# Designing a minibinder for a cyclic nucleotide-binding domain

The site on this cyclic nucleotide-binding domain protein from Bacteriovoracales poses a problem of mixed chemistry. Its strands and loops present valine, leucine and proline among histidine, amides and charged side chains. A binder has to cover the nonpolar patches while finding partners for the polar groups around them.

Target sequence: MRKLENGNVLTLDKNTVDEISSHADVHTYPLQSNLYYEGQIPVVGYLLLEGHIQLLKNKKVKSVLSKGTLLGVHELMTNSPAQYSAQILPNTKVCFLDKSTILEFIHEHDTEDVGDLFKKLMIS

Starting binder, 93 residues: QELARRRRAREILRRVRPYLRRNYNPDEPSELVNMRLPNEDGEERDYLVLVIRRNREPDEDGFIDFQVNVYDEDGDQEQFRLRILARLLERRQ

Computed backbone of the complex, before any changes:
């Protein structure tokens, strides 16, 4: 957790996942799809609710992410290119999170550990 | 080389099928599990295996279709397909 080697991801506890997902659009992917490619800046953040996402660098799988994982937020908030491609695997559900939703969450949890974790994602 | 590759694929699926019959959870669309499987040389190695249910409801012939991803430690992956009659995945109520 302390080092985000595999694409600046953050794993959240169930209560935090439930809170965020109750306010966001849920999308279901029946087939494998690409969320973003290394070198691209994601247009939204993603919270993985069900299923898996694999991260790739140089066509090698570096990590397989499980539910409760937040990805793409660092890159979105800092306008930074992704270090890994993100591929969503079949039968997977994610929430899309825009910048305003992320900022609102950070402000609502300003003095809490989870707020501090989100703030760390906003540092280049 | 093609015959060895097909033999390995059959062995992998022969091991994954009984795992699914024993451990299938209809509430989880996919599952990661460590499995010992033969490499290209026939040697047993530890692999990360992701089993993904592709259809929520059985198809018209009563099968559940699974995608089986096998990842080695170098990050290379292989994908296999496995179909199982849904009736064989049911548990005692």
């Amino acid at each position: 957790m302390r080092k985000l080697e595999n694409g600046n991801v953050l794993t959240l506890d169930k209560n935090t996942v439930d809170e965020i997902s109750s306010h966001a659009d849920v999308h279901t992917y029946p087939l494998q799809s690409n969320l973003y490619y290394e070198g691209q800046i994601p247009v939204v953040g993603y919270l993985l609710l069900e299923g898996h996402i694999q991260l790739l660098k140089n066509k090698k799988v570096k990590s397989v992410l499980s539910k409760g994982t937040l990805l793409g937020v660092h890159e979105l908030m800092t306008n930074s290119p992704a270090q890994y491609s993100a591929q969503i695997l079949p039968n997977t559900k994610v929430c899309f999170l825009d910048k305003s939703t992320i900022l609102e969450f950070i402000h609502e949890h300003d003095t809490e550990d989870v707020g501090d974790l989100f703030k760390k994602l906003m540092i280049s | 080389q093609e015959l060895a590759r097909r033999r390995r694929a059959r062995e992998i699926l022969r091991r994954v099928r009984p795992y699914l019959r024993r451990n299938y959870n209809p509430d989880e669309p996919s599952e990661l599990v460590n499995m010992r499987l033969p490499n290209e040389d026939g040697e047993e190695r530890d692999y990360l295996v992701l089993v993904i249910r592709r259809n929520r409801e059985p198809d018209e012939d009563g099968f559940i279709d699974f995608q089986v991803n096998v990842y080695d430690e170098d990050g290379d992956q292989e994908q296999f397909r496995l179909r199982i009659l849904a009736r064989l995945l049911e548990r005692r109520q």

Every structure and every effect on binding described here is a computational prediction, and none has been measured.

The starting binder meets the target with its strands and adjoining loops. Binder L32, L50 and I52 cover target V64, H52, L89 and P90, while binder Y71 lies against target V61 and V64. Binder R53 and G75 form hydrogen bonds involving the main chain at target N91 and V61, and binder E28 and D76 pair with target K67 and K60.

Each candidate is compared with the parent sequence, the best design up to that point. All mutations are in the binder.

## L32I

L32I leaves predicted binding essentially unchanged. In the first strand, leucine rests against target V64, and isoleucine reaches both V64 and H52, while binder P29 loses contact with target N91. The two similarly sized hydrophobic residues appear interchangeable here, and the parent sequence keeps leucine.

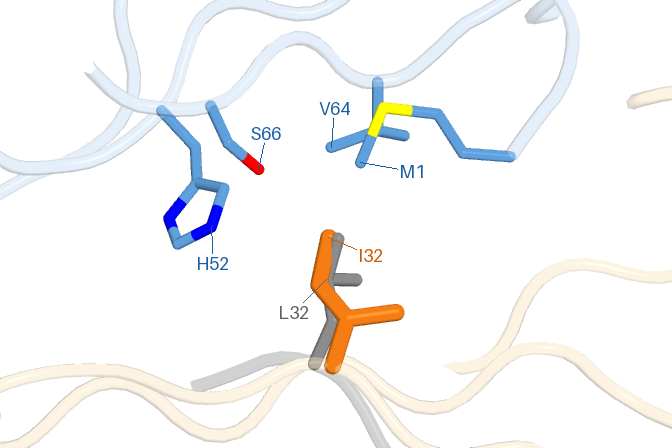
L32I beside target M1, H52, V64 and S66, with the old side chain in gray, the new one in orange and target residues in blue. The close-ups each come from a single predicted structure, whose polar contacts are dashed; the description keeps to bonds found in a majority of the models.

## Q79R

With Q79R, the modelled interface improves. The glutamine in the fourth strand only grazes target Q32, whereas arginine hydrogen-bonds to it, plausibly because it is longer and carries more donor groups. Elsewhere, binder L48 gains contact with target V64 and binder I52 loses target L89. This candidate becomes the parent sequence.

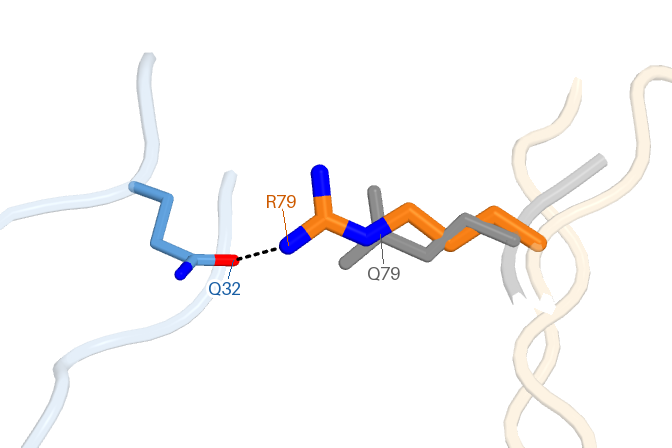
Q79R and target Q32.

## E90R

E90R makes no appreciable difference to predicted binding. Neither residue at this loop position keeps a contact with the target, so the reversed charge has no evident partner. The parent sequence stays as it is.

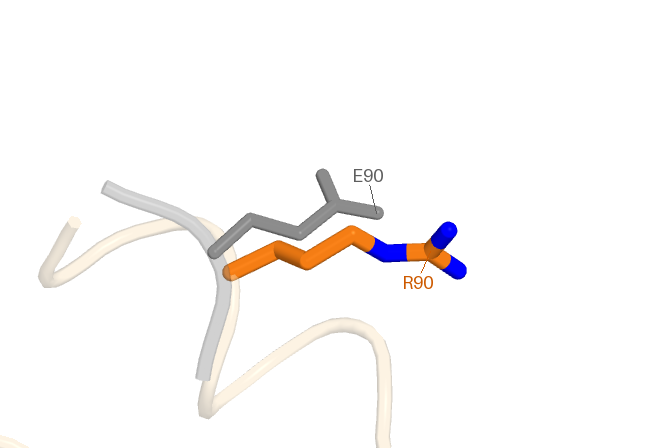
E90R, with no target residue close enough to draw.

## L32P

The modelled interface holds level with L32P. Proline gives up leucine's packing against target V64 and only brushes V64 and M1. Binder E28 and P29 lose target K67 and E50, and binder R56 comes near the like charge of target K93. On the other hand, binder I52 regains target L89, and the bond from binder S30 to target H52 now involves backbone. The site seems able to absorb this rearrangement, but proline is not retained.

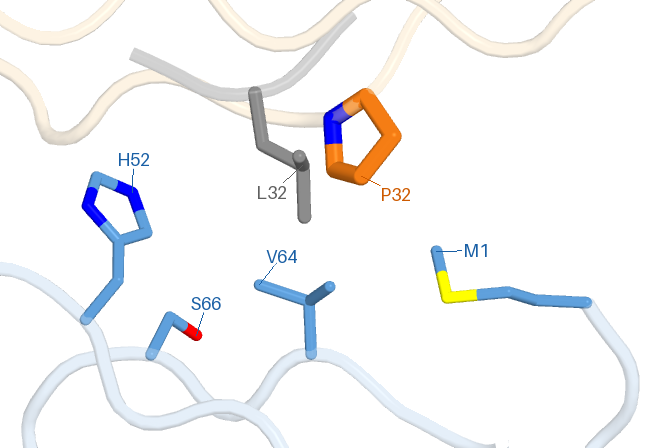
L32P near target M1, H52, V64 and S66.

## Q77H

Predicted binding is weaker with Q77H. Glutamine and histidine at this fourth-strand position both make only glancing contact with target Q54 and V61, so the contacts do not explain the loss. Glutamine stays.

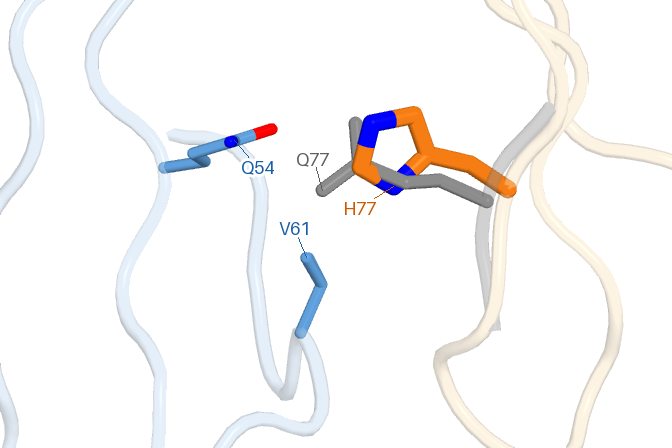
Q77H beside target Q54 and V61.

## Y71A

Y71A gives about the same predicted binding as the parent sequence. The third-strand tyrosine hydrogen-bonds to target Q54 and covers V61 and V64, and alanine does none of this. Binder R79 also loses its bond to target Q32, and binder D76 its packing against target K60.

New contacts may compensate, as binder P29, L50 and I52 settle against target G51, Q54 and L89, respectively. A well-connected residue can evidently be dispensable in the model, although the parent sequence keeps its tyrosine.

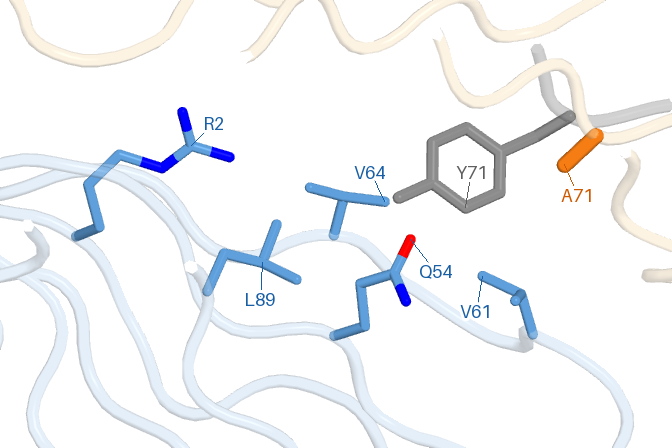
Y71A with target R2, Q54, V61, V64 and L89.

## R53H and G75V

The modelled interface deteriorates when R53H is combined with G75V. In the second strand, histidine preserves arginine's backbone hydrogen bond with target N91. In the fourth, valine loses glycine's main-chain pairing with target V61. Neighbouring binder D76 lets go of target K60, and binder L48 leaves target V64.

G75V is the likelier cause, since a branched side chain may not suit the close approach or backbone angles that glycine allows. The pair is not separated, however, and neither mutation is kept.

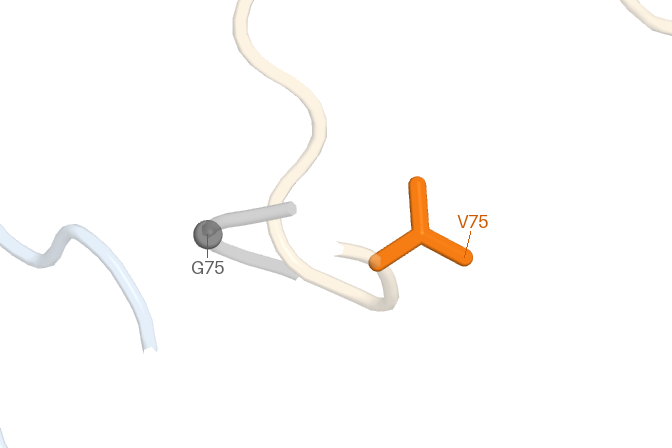
G75V, with the old binder laid onto the new pose and no target residue close enough to draw.

## P29K, S30A, G75Y and Q77T

Together, P29K, S30A, G75Y and Q77T make predicted binding far weaker. The model cannot place this candidate reliably, so its contacts are unknown. In the parent sequence, binder P29 rests on target E50, S30 bonds to target H52, G75 pairs with target V61, and Q77 skims target Q54 and V61. Disturbing both regions at once may be too much, but no single mutation can be blamed. All are discarded.

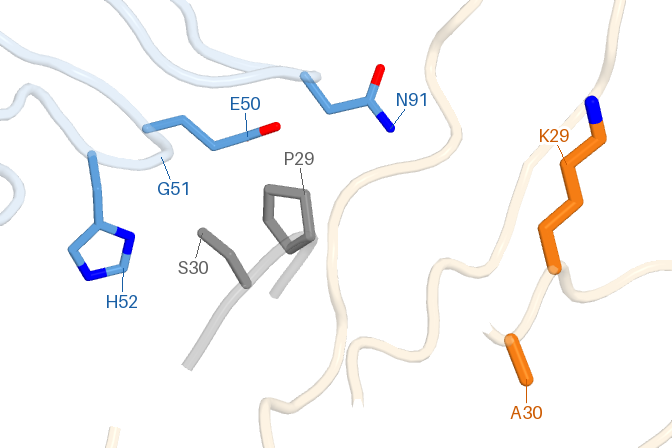
P29K and S30A near target E50, G51, H52 and N91, with the variant laid onto the earlier design's pose.

## P29R, L32F, L48S and D76T

The candidate carrying P29R, L32F, L48S and D76T shows a large drop in predicted binding, and its position on the target is uncertain. It replaces the proline against target E50, both leucines against target V64, and the aspartate paired with target K60. Serine offers little nonpolar surface and threonine cannot form a salt bridge, but their individual costs are unknown. The parent sequence stands.

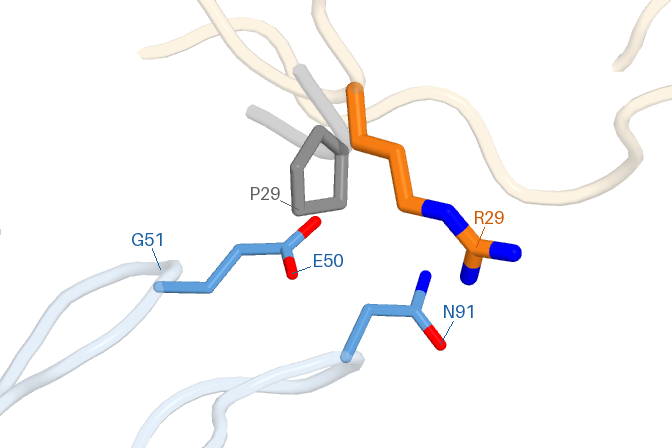
P29R with target E50, G51 and N91.

## E28Y, S30Q, R54L and Q77Y

Predicted binding weakens with E28Y, S30Q, R54L and Q77Y, even though new hydrogen bonds appear. Binder Q30 keeps serine's link to target H52 and adds the backbone of target N91. Binder L54 makes a backbone bond with N91, which the loop arginine only approached. Binder Y77 bonds to target Q54 and lies against Q54 and V61, both of which glutamine merely skimmed.

Against this, binder Y28 cannot reproduce the salt bridge to target K67, and binder P29 and L48 lose target E50 and V64. These losses may outweigh the gains, and the set is dropped.

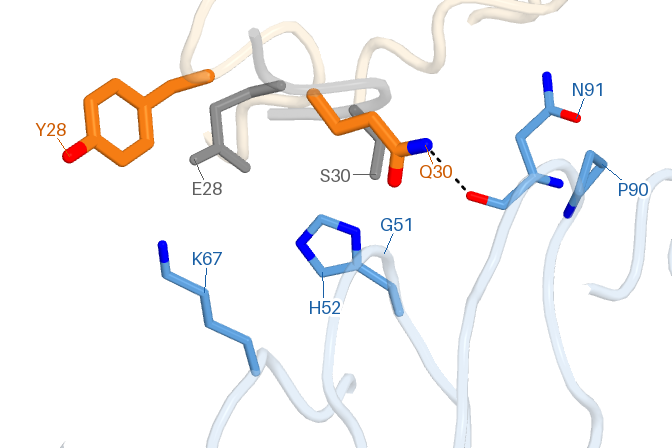
S30Q and E28Y among target G51, H52, K67, P90 and N91.

## Y71L and E73Q

Y71L with E73Q leaves the modelled interface comparable to that of the parent sequence. Leucine still covers target V61 but loses Q54 and V64, while loop position 73 stays clear of the target. Binder I52 gains target L89 and binder R54 a backbone bond with target N91, as binder L48 and R79 lose target V64 and Q32. The tyrosine again looks replaceable, though neither mutation is adopted.

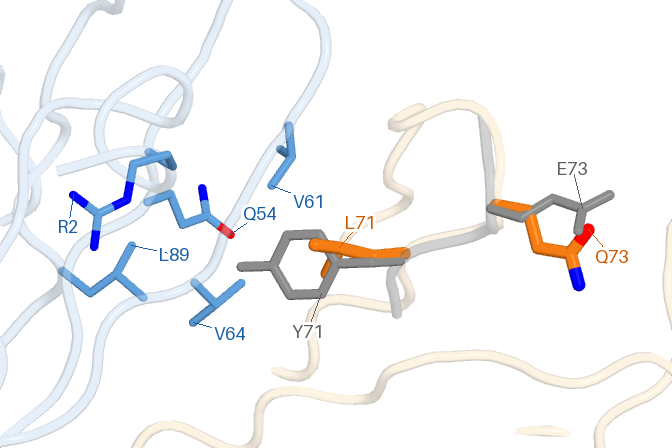
Y71L and E73Q, shown with target R2, Q54, V61, V64 and L89.

## Y71L and G75E

When Y71L is paired with G75E, the modelled interface deteriorates sharply, and no dependable binding arrangement emerges. Because Y71L is tolerated in the previous candidate, suspicion falls on G75E. Glutamate might seem a good match for nearby target K60, but it replaces the glycine whose main chain pairs with target V61. As with valine and tyrosine, there may be no room for a side chain in that geometry. The candidate is set aside.

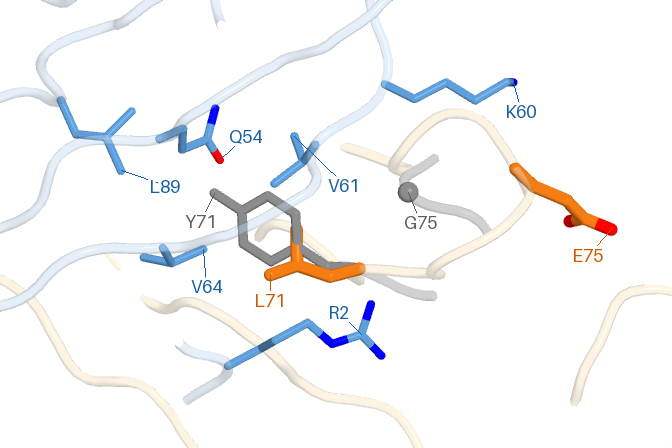
Y71L and G75E with target R2, Q54, K60, V61, V64 and L89.

## R22D, R45E, R53Y and E90R

Predicted binding is stronger with R22D, R45E, R53Y and E90R. Binder positions 22 in the first helix, 45 in the second strand and 90 in a loop have no lasting target contact before or after. Tyrosine at 53 keeps the backbone bond with target N91, as histidine did. Binder R56, itself unchanged, gains a salt bridge to target E50, while binder L48 loses target V64.

The set lowers the binder's net charge, which might suit a site bordered by lysines. E90R has no clear effect alone, and the other mutations are not isolated. All four enter the parent sequence.

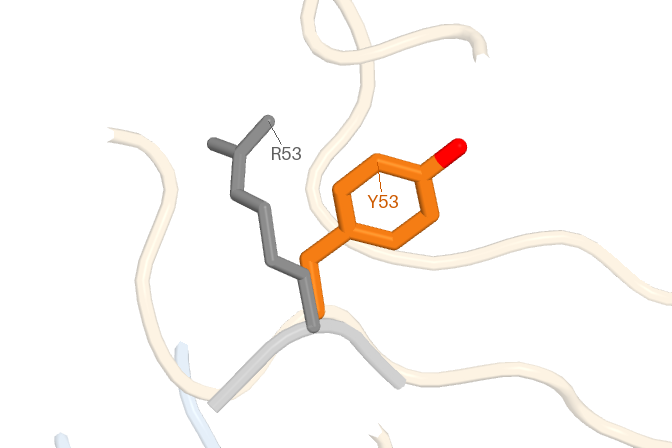
R53Y, with no target residue near enough to be shown.

## P29L, S30G, R56P and D76N

The combination of P29L, S30G, R56P and D76N weakens predicted binding. Leucine loses proline's contacts with target E50 and N91, and glycine lacks the hydroxyl that serine offers target H52. Proline at 56 forfeits the salt bridge to target E50 and only grazes N91. Asparagine reduces the ion pair with target K60 to a hydrogen bond. Contact with target L89 also passes from binder L50 to I52. The loss could be cumulative, and none of these mutations is retained.

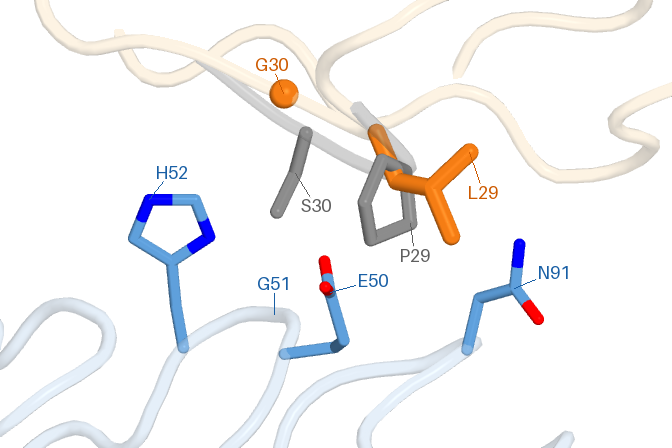
P29L and S30G beside target E50, G51, H52 and N91.

## L32V and I64V

L32V and I64V have little net effect on the modelled interface. The shorter valine at 32 keeps target H52 but no longer reaches target V64, which binder L48 now covers, perhaps in compensation. Binder position 64, in the third strand, is away from the target with either residue. The parent sequence is unchanged.

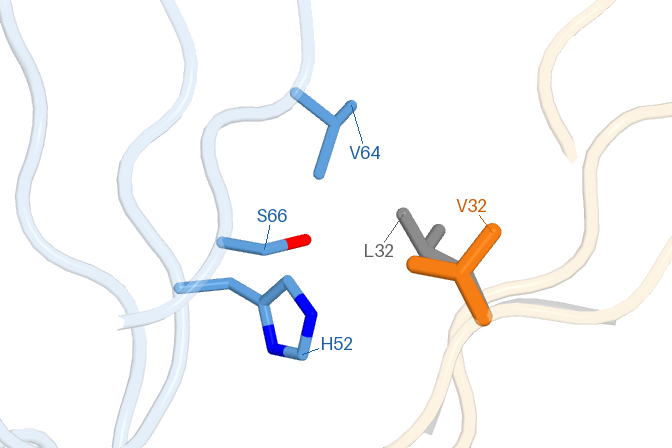
L32V near target H52, V64 and S66.

## E31K

With E31K, the modelled interface deteriorates. Both side chains at this first-strand position only brush target H52, but binder E28 loses its salt bridge to target K67 and binder P29 loses target N91. The added positive charge may disfavor the approach to K67. The broken bridge is probably not the whole explanation, since L32P loses it without a clear penalty. Glutamate stays.

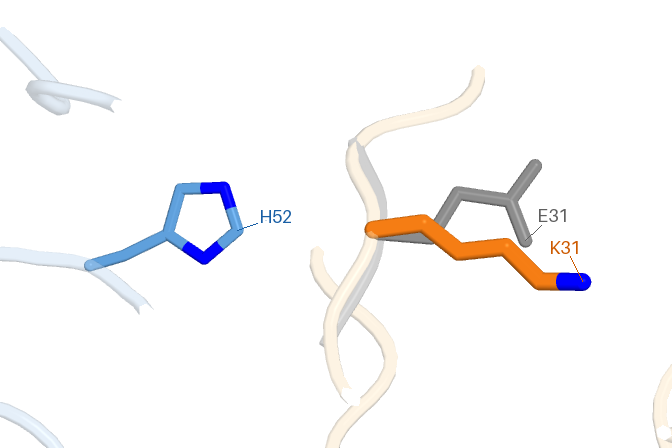
E31K and target H52.

## D72E and L88F

D72E with L88F strengthens predicted binding. The third-strand aspartate lightly touches target M1, whereas glutamate holds no target contact, and loop position 88 has none with either residue. The contacts do not account for the gain, and neither mutation can be credited alone. Both are carried forward.

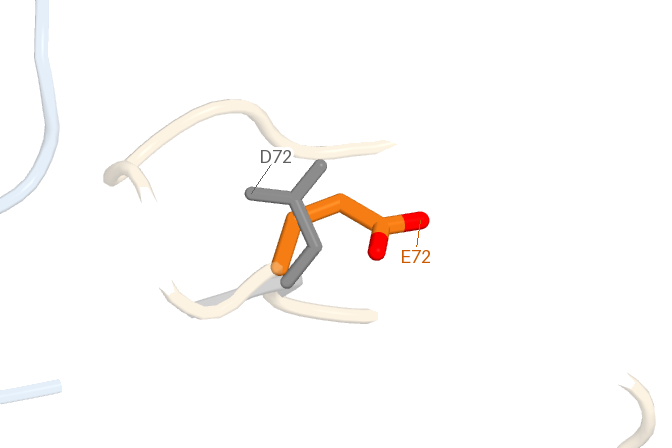
D72E, with no target residue within drawing range.

## The resulting design

The best design carries R22D, R45E, R53Y, D72E, Q79R, L88F and E90R. Its predicted binding is far stronger than that of the starting binder, and its interface is modelled with confidence.

Final sequence: QELARRRRAREILRRVRPYLRDNYNPDEPSELVNMRLPNEDGEEEDYLVLVIYRNREPDEDGFIDFQVNVYEEDGDQERFRLRILARFLRRRQ

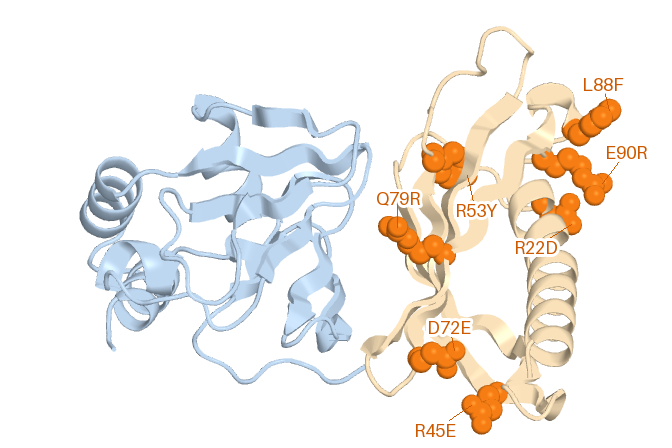
The whole final complex, with the target in pale blue, the binder in pale orange and side chains that differ from the start as orange spheres.

## What this target wants from a binder

The predictions favor glycine at binder position 75, paired through its main chain with target V61, and arginine at 79, reaching target Q32. Backbone bonds from binder positions 53 and 54 engage target N91, and the one at 53 persists with arginine, histidine or tyrosine.

Nonpolar coverage in the final model comes from binder P29 against target E50 and N91, L48 against target M1, and L50 and I52 across target H52, L89 and P90. Binder L32 and Y71 also contribute, but 32 tolerates isoleucine, valine or proline, and 71 tolerates alanine or leucine.

Around these contacts, the predictions favor acids at binder 28 and 76 for target K67 and K60, arginine at 56 for target E50, and serine at 30 for target H52. Much of that evidence comes from combined mutations, so the individual requirements are less certain. The predictions argue against replacing binder G75, introducing lysine at 31 or histidine at 77, and removing several of the polar partners at once.